Designing an antibody Fv against a GIY-YIG domain

The target is a GIY-YIG domain-containing protein from Katanobacteria, and the sequence used here may be just one domain of it. The site spans a helix, the loop after it and a neighboring strand, and mixes hydrophobic side chains with charged and polar ones.

Target sequence: MYHVYLLKDDSSKLYLGYSRNLKLAMDQHLHGKIAATRRMNNPFLYYYESYDDEHIAKEREKDLKSYGQSYSDLLKRIQLHIV

Starting antibody: VH: EVQLQESGPSLVKPSQTLSLTCSVTGDSDYDDRWSWIRKFPGNKLEYMGYIRPSGGTYYHPSLKSRISITRDTSKNQHYLQLSSVTTEDTATYYCANGYDGYWGEGTLVTVSA VL: DIVLTQSPATLSVTPGDSVSLSCRASQSIRFVLHWYQQKSHESPRLLIKYADTLESGIPSRFSGSGSGTDFTLSINSVETEDFGMYFCQQLYRTPHTFGGGTKLEIK

Co-folded model of the target and the binder:
Amino acid sequence: MYHVYLLKDDSSKLYLGYSRNLKLAMDQHLHGKIAATRRMNNPFLYYYESYDDEHIAKEREKDLKSYGQSYSDLLKRIQLHIV
Amino acid sequence: EVQLQESGPSLVKPSQTLSLTCSVTGDSDYDDRWSWIRKFPGNKLEYMGYIRPSGGTYYHPSLKSRISITRDTSKNQHYLQLSSVTTEDTATYYCANGYDGYWGEGTLVTVSA
Amino acid sequence: DIVLTQSPATLSVTPGDSVSLSCRASQSIRFVLHWYQQKSHESPRLLIKYADTLESGIPSRFSGSGSGTDFTLSINSVETEDFGMYFCQQLYRTPHTFGGGTKLEIK
């Protein structure tokens, strides 16, 4: 399985990541072992999506990391389904 | 393998400050978060807070006005101070290694007149 | 705060029985839940990380499952050394809260 995910912190800062092992990635983020998120204020796993095809997952990551319409649509969709 | 050991007084009077030391020894993976947790009579556990490598701290909101967590990296030690204690602070106090689940042996602190 | 509710409070079994312990969260914690064992006069021992990842050195008769709000610790064929308290802890959001515990005792 291949994962594209969002972390969110107490200041509403977001981090978009990719991992083949989501639990290991979360362990590393929570222990402060990932420089990009070490300064985030209590980060949590806000959202993730999983694929059984790596090519599809990498294309999704690339598309979301352009921070364009797909990213904006994702954020709107997450807000509509939280709670 | 890492070993943690709490030390400090076992009896503290009401209104005083409880002060505990966590000494860390042994070989371990780097872990840059150290926590304090306490267990009340009746087996209830409370996560008290932690200190980050940067020196930044997190404290449980119910303790925020009374708690201080500090560290001395040269001594490989971490410290808990809890001011203005009452009998409701009687508990076994543990230090722990962040999210990895390494816990000290714990030390019982009784708050009594 | 995220509340974790463990059930049952006490579970009485005979060695060799298989058991399941429940931990239910007041809101989704994804998979960010640890299980601990604590025997009398000992410190807690980490059994399971992230709902289902067995900690190194823990017997394979222990397993974890669940996600979201409902989590289970299973012990296949309880041994005499397994009696004691079991706690769940969520590390999804601060404060990292604990459940009230389940006491596993000999029948």

Residues are numbered sequentially along each chain, without an antibody numbering scheme. All structures and binding effects here are computed rather than measured, so they may be mistaken.

At the start, light-chain Phe31 lies against the target's Leu22, Lys23, Met26 and Leu45. Light-chain Lys49 and Asp52 form salt bridges with the target's Asp27 and Lys23, respectively. Heavy-chain Tyr99 rests on the target's Leu30 and His31, and heavy-chain Tyr50 hydrogen-bonds to its Asn42. Each round alters the current lead, initially this antibody, and is compared with it.

Round 1 swaps heavy-chain Gly56 to Ile and light-chain Tyr92 to His. The result is a better predicted binder and becomes the current lead. In CDR-H2, glycine has no lasting target contact, while isoleucine just reaches the target's Asn41. In CDR-L3, histidine keeps tyrosine's packing on the target's Phe44 and Leu45 but gives up a hydrogen bond to the Leu45 backbone. These modest changes do not clearly explain the gain, and neither swap can be credited alone.

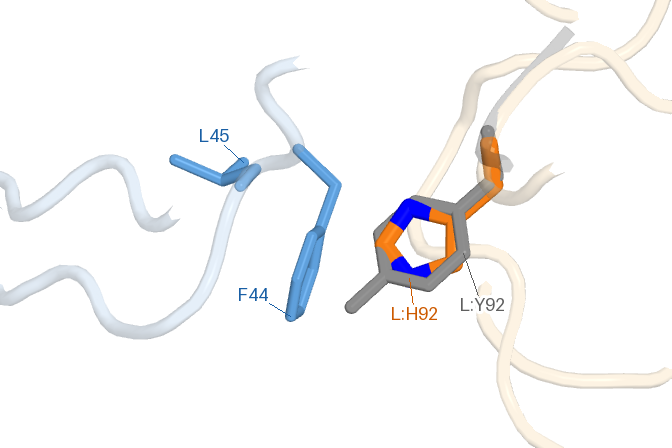
Light-chain Tyr92 to His beside the target's Phe44 and Leu45, with the old side chain gray, the new one orange and target residues blue. In every panel, a dashed line is a polar contact in that particular model; a bond that most other predictions lack is treated as absent in the text.

Round 2 swaps heavy-chain Arg33 to Ile and light-chain Val32 to Phe. The calculation favors the pair, and both are carried forward. In CDR-H1, arginine only grazes the target's Leu30, Asn42 and Pro43, whereas isoleucine packs against its His31. In CDR-L1, valine hardly reaches the target's Leu30, but phenylalanine covers Met26, Leu30 and Leu45, a natural hydrophobic seat for a ring.

The pose also shifts. Heavy-chain Asp29 and Asp31 now engage the target's Lys33, and heavy-chain Asp32 hydrogen-bonds to its His31, while heavy-chain Arg52 and light-chain Arg30 lose some contacts. Both the added packing and the new polar contacts plausibly contribute.

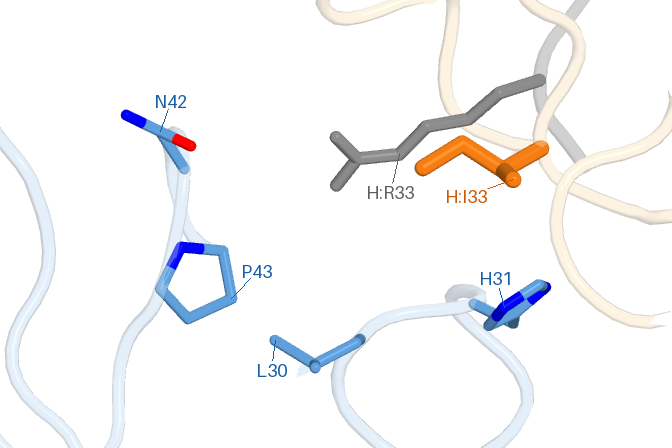
Heavy-chain Arg33 to Ile, with the target's Leu30, His31, Asn42 and Pro43.

Round 3 swaps light-chain Tyr50 to Asp. This is a far poorer predicted binder, and it is dropped. The CDR-L2 tyrosine packs against the target's Lys23 and Asp27 and hydrogen-bonds to both, using its backbone for Lys23. The variant cannot be placed reliably, so its contacts are unknown. A reasonable inference is that aspartate removes the packing surface and brings a negative charge too near Asp27.

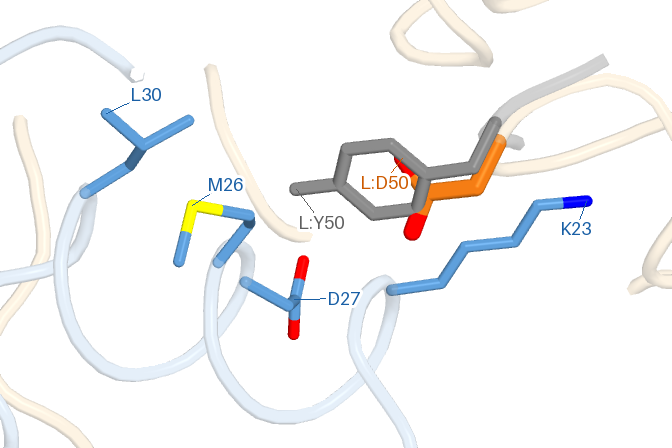
Light-chain Tyr50 to Asp, laid onto the earlier design's pose, with the target's Lys23, Met26, Asp27 and Leu30.

Round 4 swaps heavy-chain Tyr99 to His and light-chain His92 to Phe. Predicted binding is about the same, so the lead stands. In CDR-H3, the packing at position 99 moves from the target's Leu30 to its His31. Phenylalanine settles on the target's Phe44, which histidine only brushes in the present pose, while light-chain Arg30 loses a hydrogen bond to the target's Leu45 backbone. The gains and losses may simply cancel.

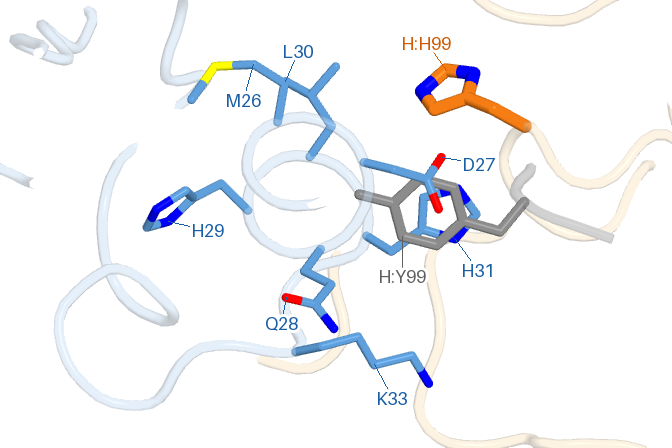
Heavy-chain Tyr99 to His, with nearby target residues including Leu30, His31 and Lys33.

Round 5 swaps heavy-chain Tyr50 to Phe and light-chain Arg93 to His. The calculation has no real preference, and neither is kept. Lacking the hydroxyl, phenylalanine packs on the target's Asn42 instead of hydrogen-bonding to it. In CDR-L3, histidine lies on the target's Phe44 just as arginine does. Light-chain Arg30 gains contacts as heavy-chain Ser54 and light-chain Thr94 lose some. Neither the hydroxyl nor the arginine's charge appears essential.

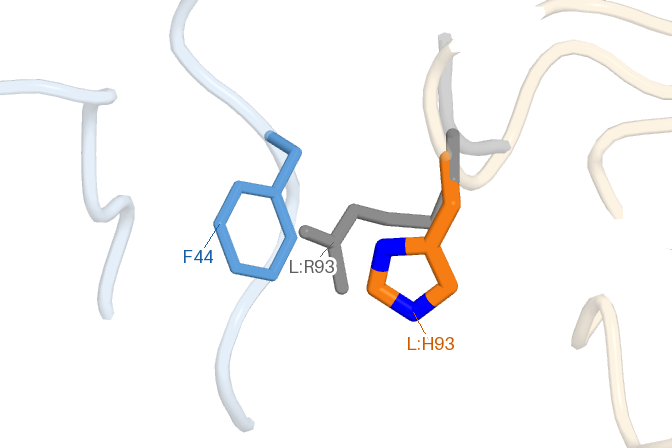
Light-chain Arg93 to His beside the target's Phe44.

Round 6 swaps heavy-chain Tyr99 to Ile. The variant is neither favored nor disfavored, leaving the lead in place. Isoleucine reaches the target's His31 as well as the Leu30 that tyrosine covers. Heavy-chain Asp100 also gains packing on His31, but heavy-chain Ile33 loses it, and other contacts reshuffle. Position 99 apparently does not need a ring.

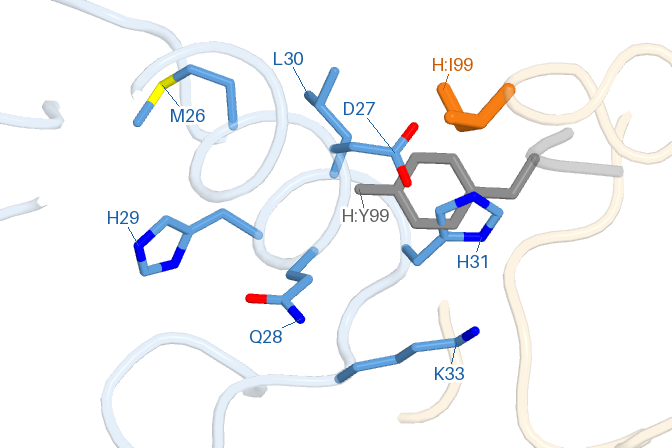
Heavy-chain Tyr99 to Ile, with nearby target residues including Leu30, His31 and Lys33.

Round 7 swaps light-chain Arg30 to Val. This yields a better predicted binder, which takes over as the current lead. The CDR-L1 arginine packs against the target's Tyr48 and hydrogen-bonds to the backbone of its Leu45, while valine keeps only the packing. The gain belongs to this swap, though the contacts do not explain it. Perhaps a compact side chain costs less to hold in place than a long, flexible, charged one.

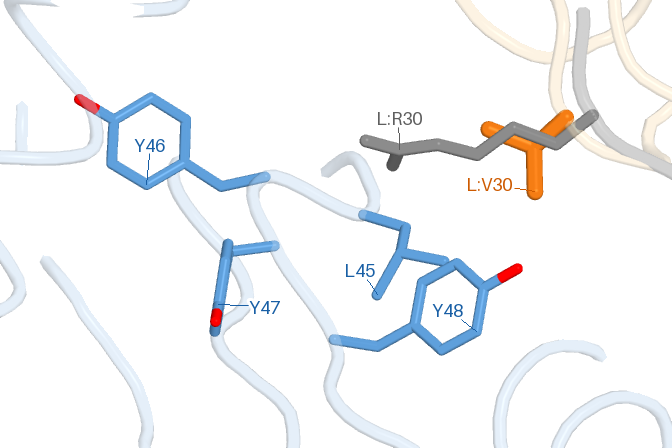
Light-chain Arg30 to Val beside the target's Leu45, Tyr46, Tyr47 and Tyr48.

Round 8 swaps heavy-chain Tyr99 to Arg. Predicted binding is essentially unchanged, and tyrosine stays. In this lead tyrosine covers the target's Leu30 and His31. Arginine keeps only His31 and puts its positive charge near the target's Lys33, while heavy-chain Asp32 trades its hydrogen bond to His31 for packing on Lys33. That even this is tolerated suggests a permissive position.

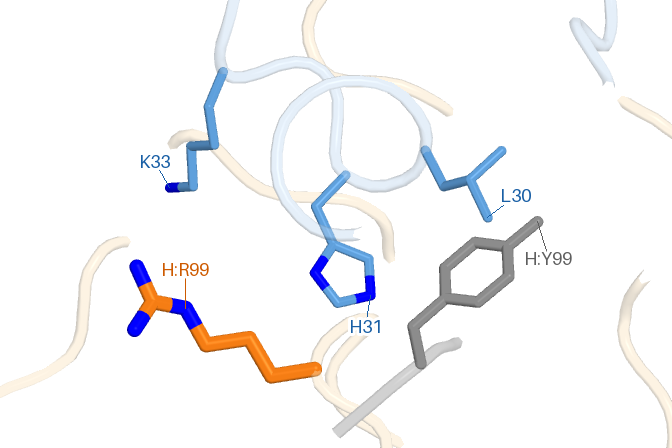
Heavy-chain Tyr99 to Arg, with the target's Leu30, His31 and Lys33.

Round 9 swaps heavy-chain Asp100 to Tyr and light-chain Phe31 to Gln. The calculation strongly disfavors the pair, and it is discarded. The CDR-H3 aspartate packs against and hydrogen-bonds to the target's His31, despite lying near the like-charged Asp27, whereas tyrosine finds no stable contact. Phe31 spans the target's Leu22, Lys23 and Met26, but glutamine retains only Lys23. Light-chain Phe32 also leaves the target's Leu30, and light-chain Tyr50 loses its backbone hydrogen bond. Lost hydrophobic packing is a likely cause, though either swap could contribute.

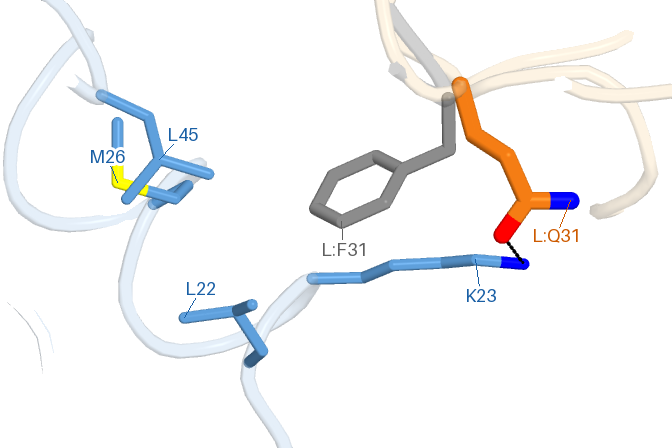
Light-chain Phe31 to Gln, with the target's Leu22, Lys23, Met26 and Leu45.

Round 10 swaps heavy-chain Arg52 to Asn and heavy-chain Ile56 to Gly. Together they make a poorer predicted binder, and the lead is retained. Arginine extends from CDR-H2 to hydrogen-bond with the backbone of the target's His29 and Leu30 and to pack on its Pro43. The shorter asparagine merely skims the target's Arg38. Glycine gives up the packing that isoleucine now makes on the target's Arg39 and Asn41. Reach seems to matter in this loop, though the two losses cannot be separated.

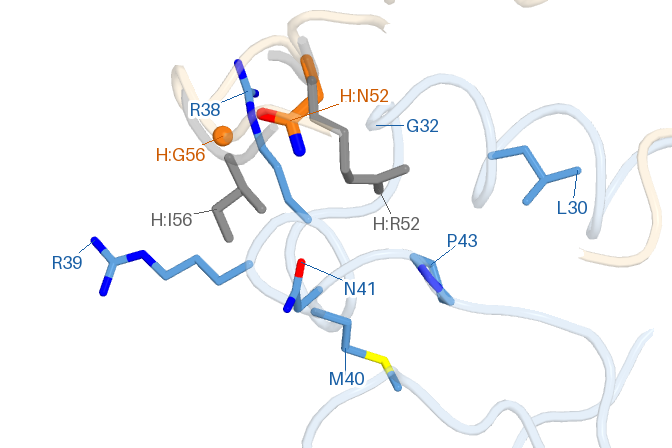
Heavy-chain Arg52 to Asn and Ile56 to Gly, with target residues including Leu30, Arg38, Arg39, Asn41 and Pro43.

Round 11 swaps heavy-chain Asp100 to Gln and light-chain Arg93 to Ile. This is a comparable predicted binder and is not adopted. Glutamine loses aspartate's hold on the target's His31 but also removes the like charge near its Asp27. Isoleucine preserves the packing on the target's Phe44, and heavy-chain Tyr99 and light-chain His92 gain hydrogen bonds to the target's backbone. Asp100's contacts look dispensable, which hints that their loss alone does not explain round 9.

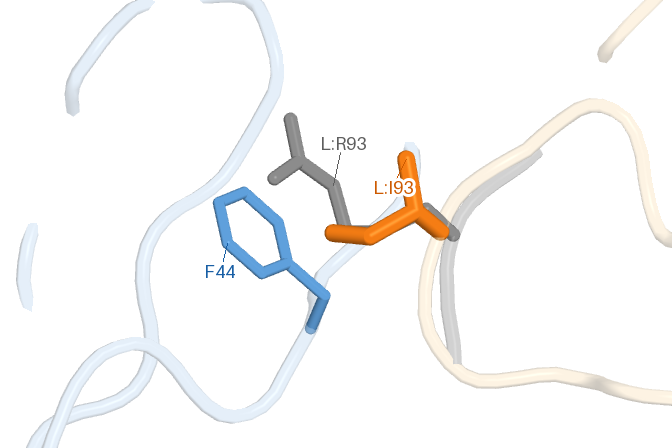
Light-chain Arg93 to Ile beside the target's Phe44.

Round 12 swaps heavy-chain Asp32 to Leu and light-chain His92 to Trp. The combination is disfavored by the calculation and set aside. Leucine replaces the CDR-H1 hydrogen bond to the target's His31 with packing on His31 and Lys33. Tryptophan packs on the target's Leu45, which histidine only brushes. Although new hydrogen bonds appear elsewhere, light-chain Phe31 loses the target's Met26 and light-chain Phe32 loses its Leu30. The added bulk may unseat these neighboring rings.

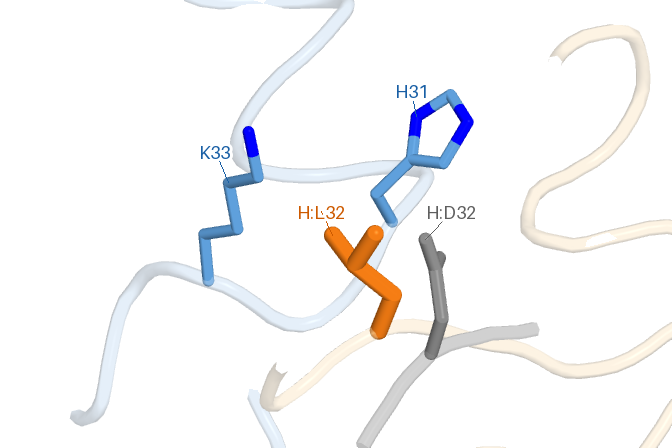
Heavy-chain Asp32 to Leu, with the target's His31 and Lys33.

Round 13 swaps heavy-chain Tyr99 to Arg and light-chain Phe31 to Tyr. A poorer predicted binder results, so neither is kept. Arginine again holds the target's His31 without Leu30. Because that swap alone makes little difference to this same lead in round 8, the change at position 31 is the likely cause. Tyrosine keeps the target's Leu22 and Lys23 but, like glutamine, loses Met26. This patch seems to suit a wholly nonpolar ring.

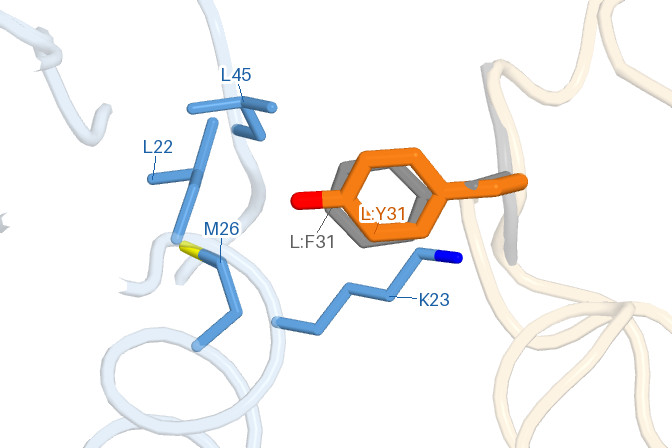
Light-chain Phe31 to Tyr, with the target's Leu22, Lys23, Met26 and Leu45.

Round 14 swaps heavy-chain Tyr50 to Ile and heavy-chain Asn97 to Asp. The calculation disfavors this variant, and the lead is unchanged. Isoleucine loses both the hydrogen bond and the packing that tyrosine makes with the target's Asn42. In CDR-H3, aspartate loses asparagine's faint contact with the target's His31, to which heavy-chain Asp32 also stops hydrogen-bonding. Since phenylalanine is tolerated in round 5, position 50 may need a ring's reach, though the new charge at 97 could also be responsible.

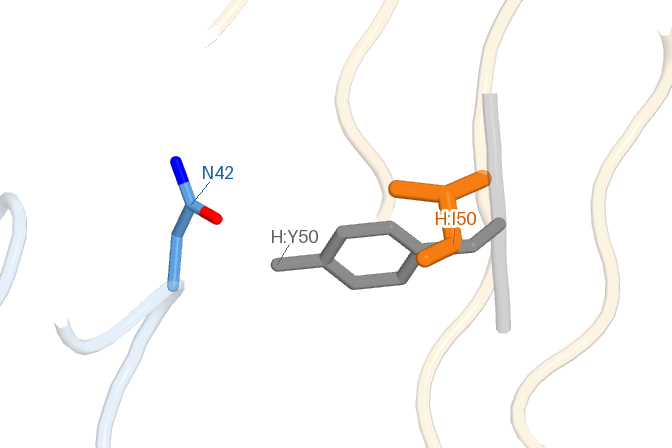
Heavy-chain Tyr50 to Ile beside the target's Asn42.

Round 15 swaps heavy-chain Asp32 to Tyr and light-chain Tyr50 to Arg. The design is a poorer predicted binder and goes no further. The new tyrosine packs on the target's His31 in place of a hydrogen bond. Arginine keeps the contacts with the target's Lys23 and forms a salt bridge with its Asp27, but no longer packs on Asp27. Light-chain Phe31 again loses the target's Met26. Which swap costs more is unresolved, but a complementary charge evidently does not guarantee a predicted gain.

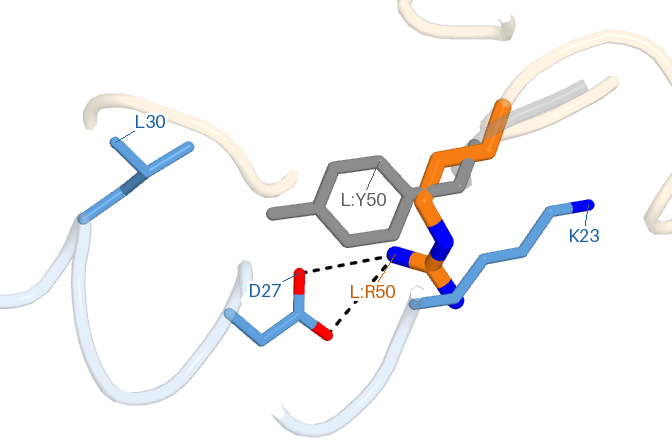
Light-chain Tyr50 to Arg, with the target's Lys23, Asp27 and Leu30.

Round 16 swaps heavy-chain Ser54 to Thr and heavy-chain Tyr58 to Ile. The calculation rates it about level with the lead, which stays. Both positions lie in CDR-H2. Threonine adds the target's Arg38 to serine's contact with Arg39. Isoleucine packs on the target's Asn42, which tyrosine scarcely meets, but light-chain Thr94 loses its packing there, so the exchange may bring little net benefit.

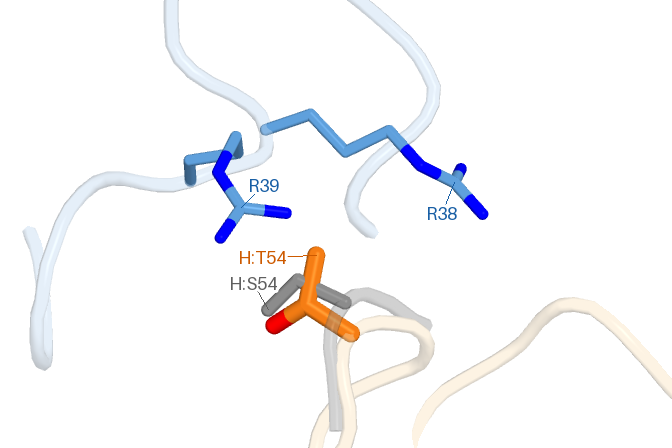
Heavy-chain Ser54 to Thr, with the target's Arg38 and Arg39.

The best design overall is the lead from round 7, carrying heavy-chain Ile33 and Ile56 with light-chain Val30, Phe32 and His92. It is a far better predicted binder than the starting antibody, and its interface is modelled with confidence.

Final antibody: VH: EVQLQESGPSLVKPSQTLSLTCSVTGDSDYDDIWSWIRKFPGNKLEYMGYIRPSGITYYHPSLKSRISITRDTSKNQHYLQLSSVTTEDTATYYCANGYDGYWGEGTLVTVSA VL: DIVLTQSPATLSVTPGDSVSLSCRASQSIVFFLHWYQQKSHESPRLLIKYADTLESGIPSRFSGSGSGTDFTLSINSVETEDFGMYFCQQLHRTPHTFGGGTKLEIK

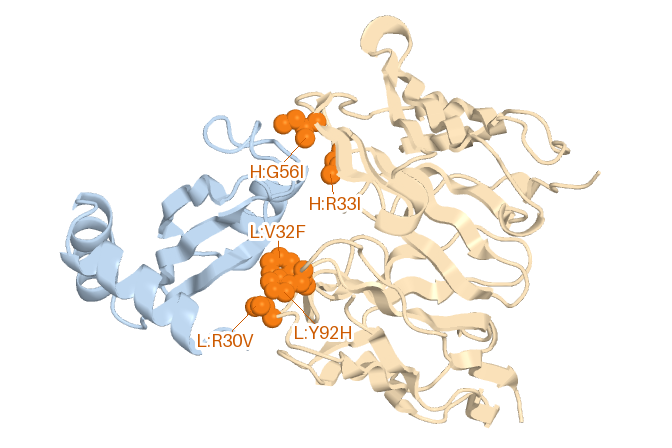
The whole final complex, with the target pale blue, the antibody pale orange and side chains that differ from the start as orange spheres.

For this target, the predictions favor nonpolar rings at light-chain 31 and 32, covering the target's Leu22, Met26, Leu30 and Leu45. Next to them they favor tyrosine at light-chain 50, against the target's Lys23 and Asp27 and flanked by the salt bridges of light-chain Lys49 and Asp52. Compact valine is preferred to arginine at light-chain 30, against the target's Tyr48.

On the heavy chain the evidence comes mostly from paired swaps. The favored design has Asp32 and Ile33 at the target's His31, a ring at 50 against its Asn42, long Arg52 reaching its backbone, and Ile56 on its Arg39 and Asn41. Heavy-chain 99 and light-chain 93 accept varied side chains with little predicted change.

The calculation argues most clearly against aspartate at light-chain 50, and also against polar groups at light-chain 31. More tentatively, it disfavors shortening heavy-chain 52 and 56 together, replacing heavy-chain Asp32 with a bulky residue, and any added contact that comes at the cost of packing on the target's Met26.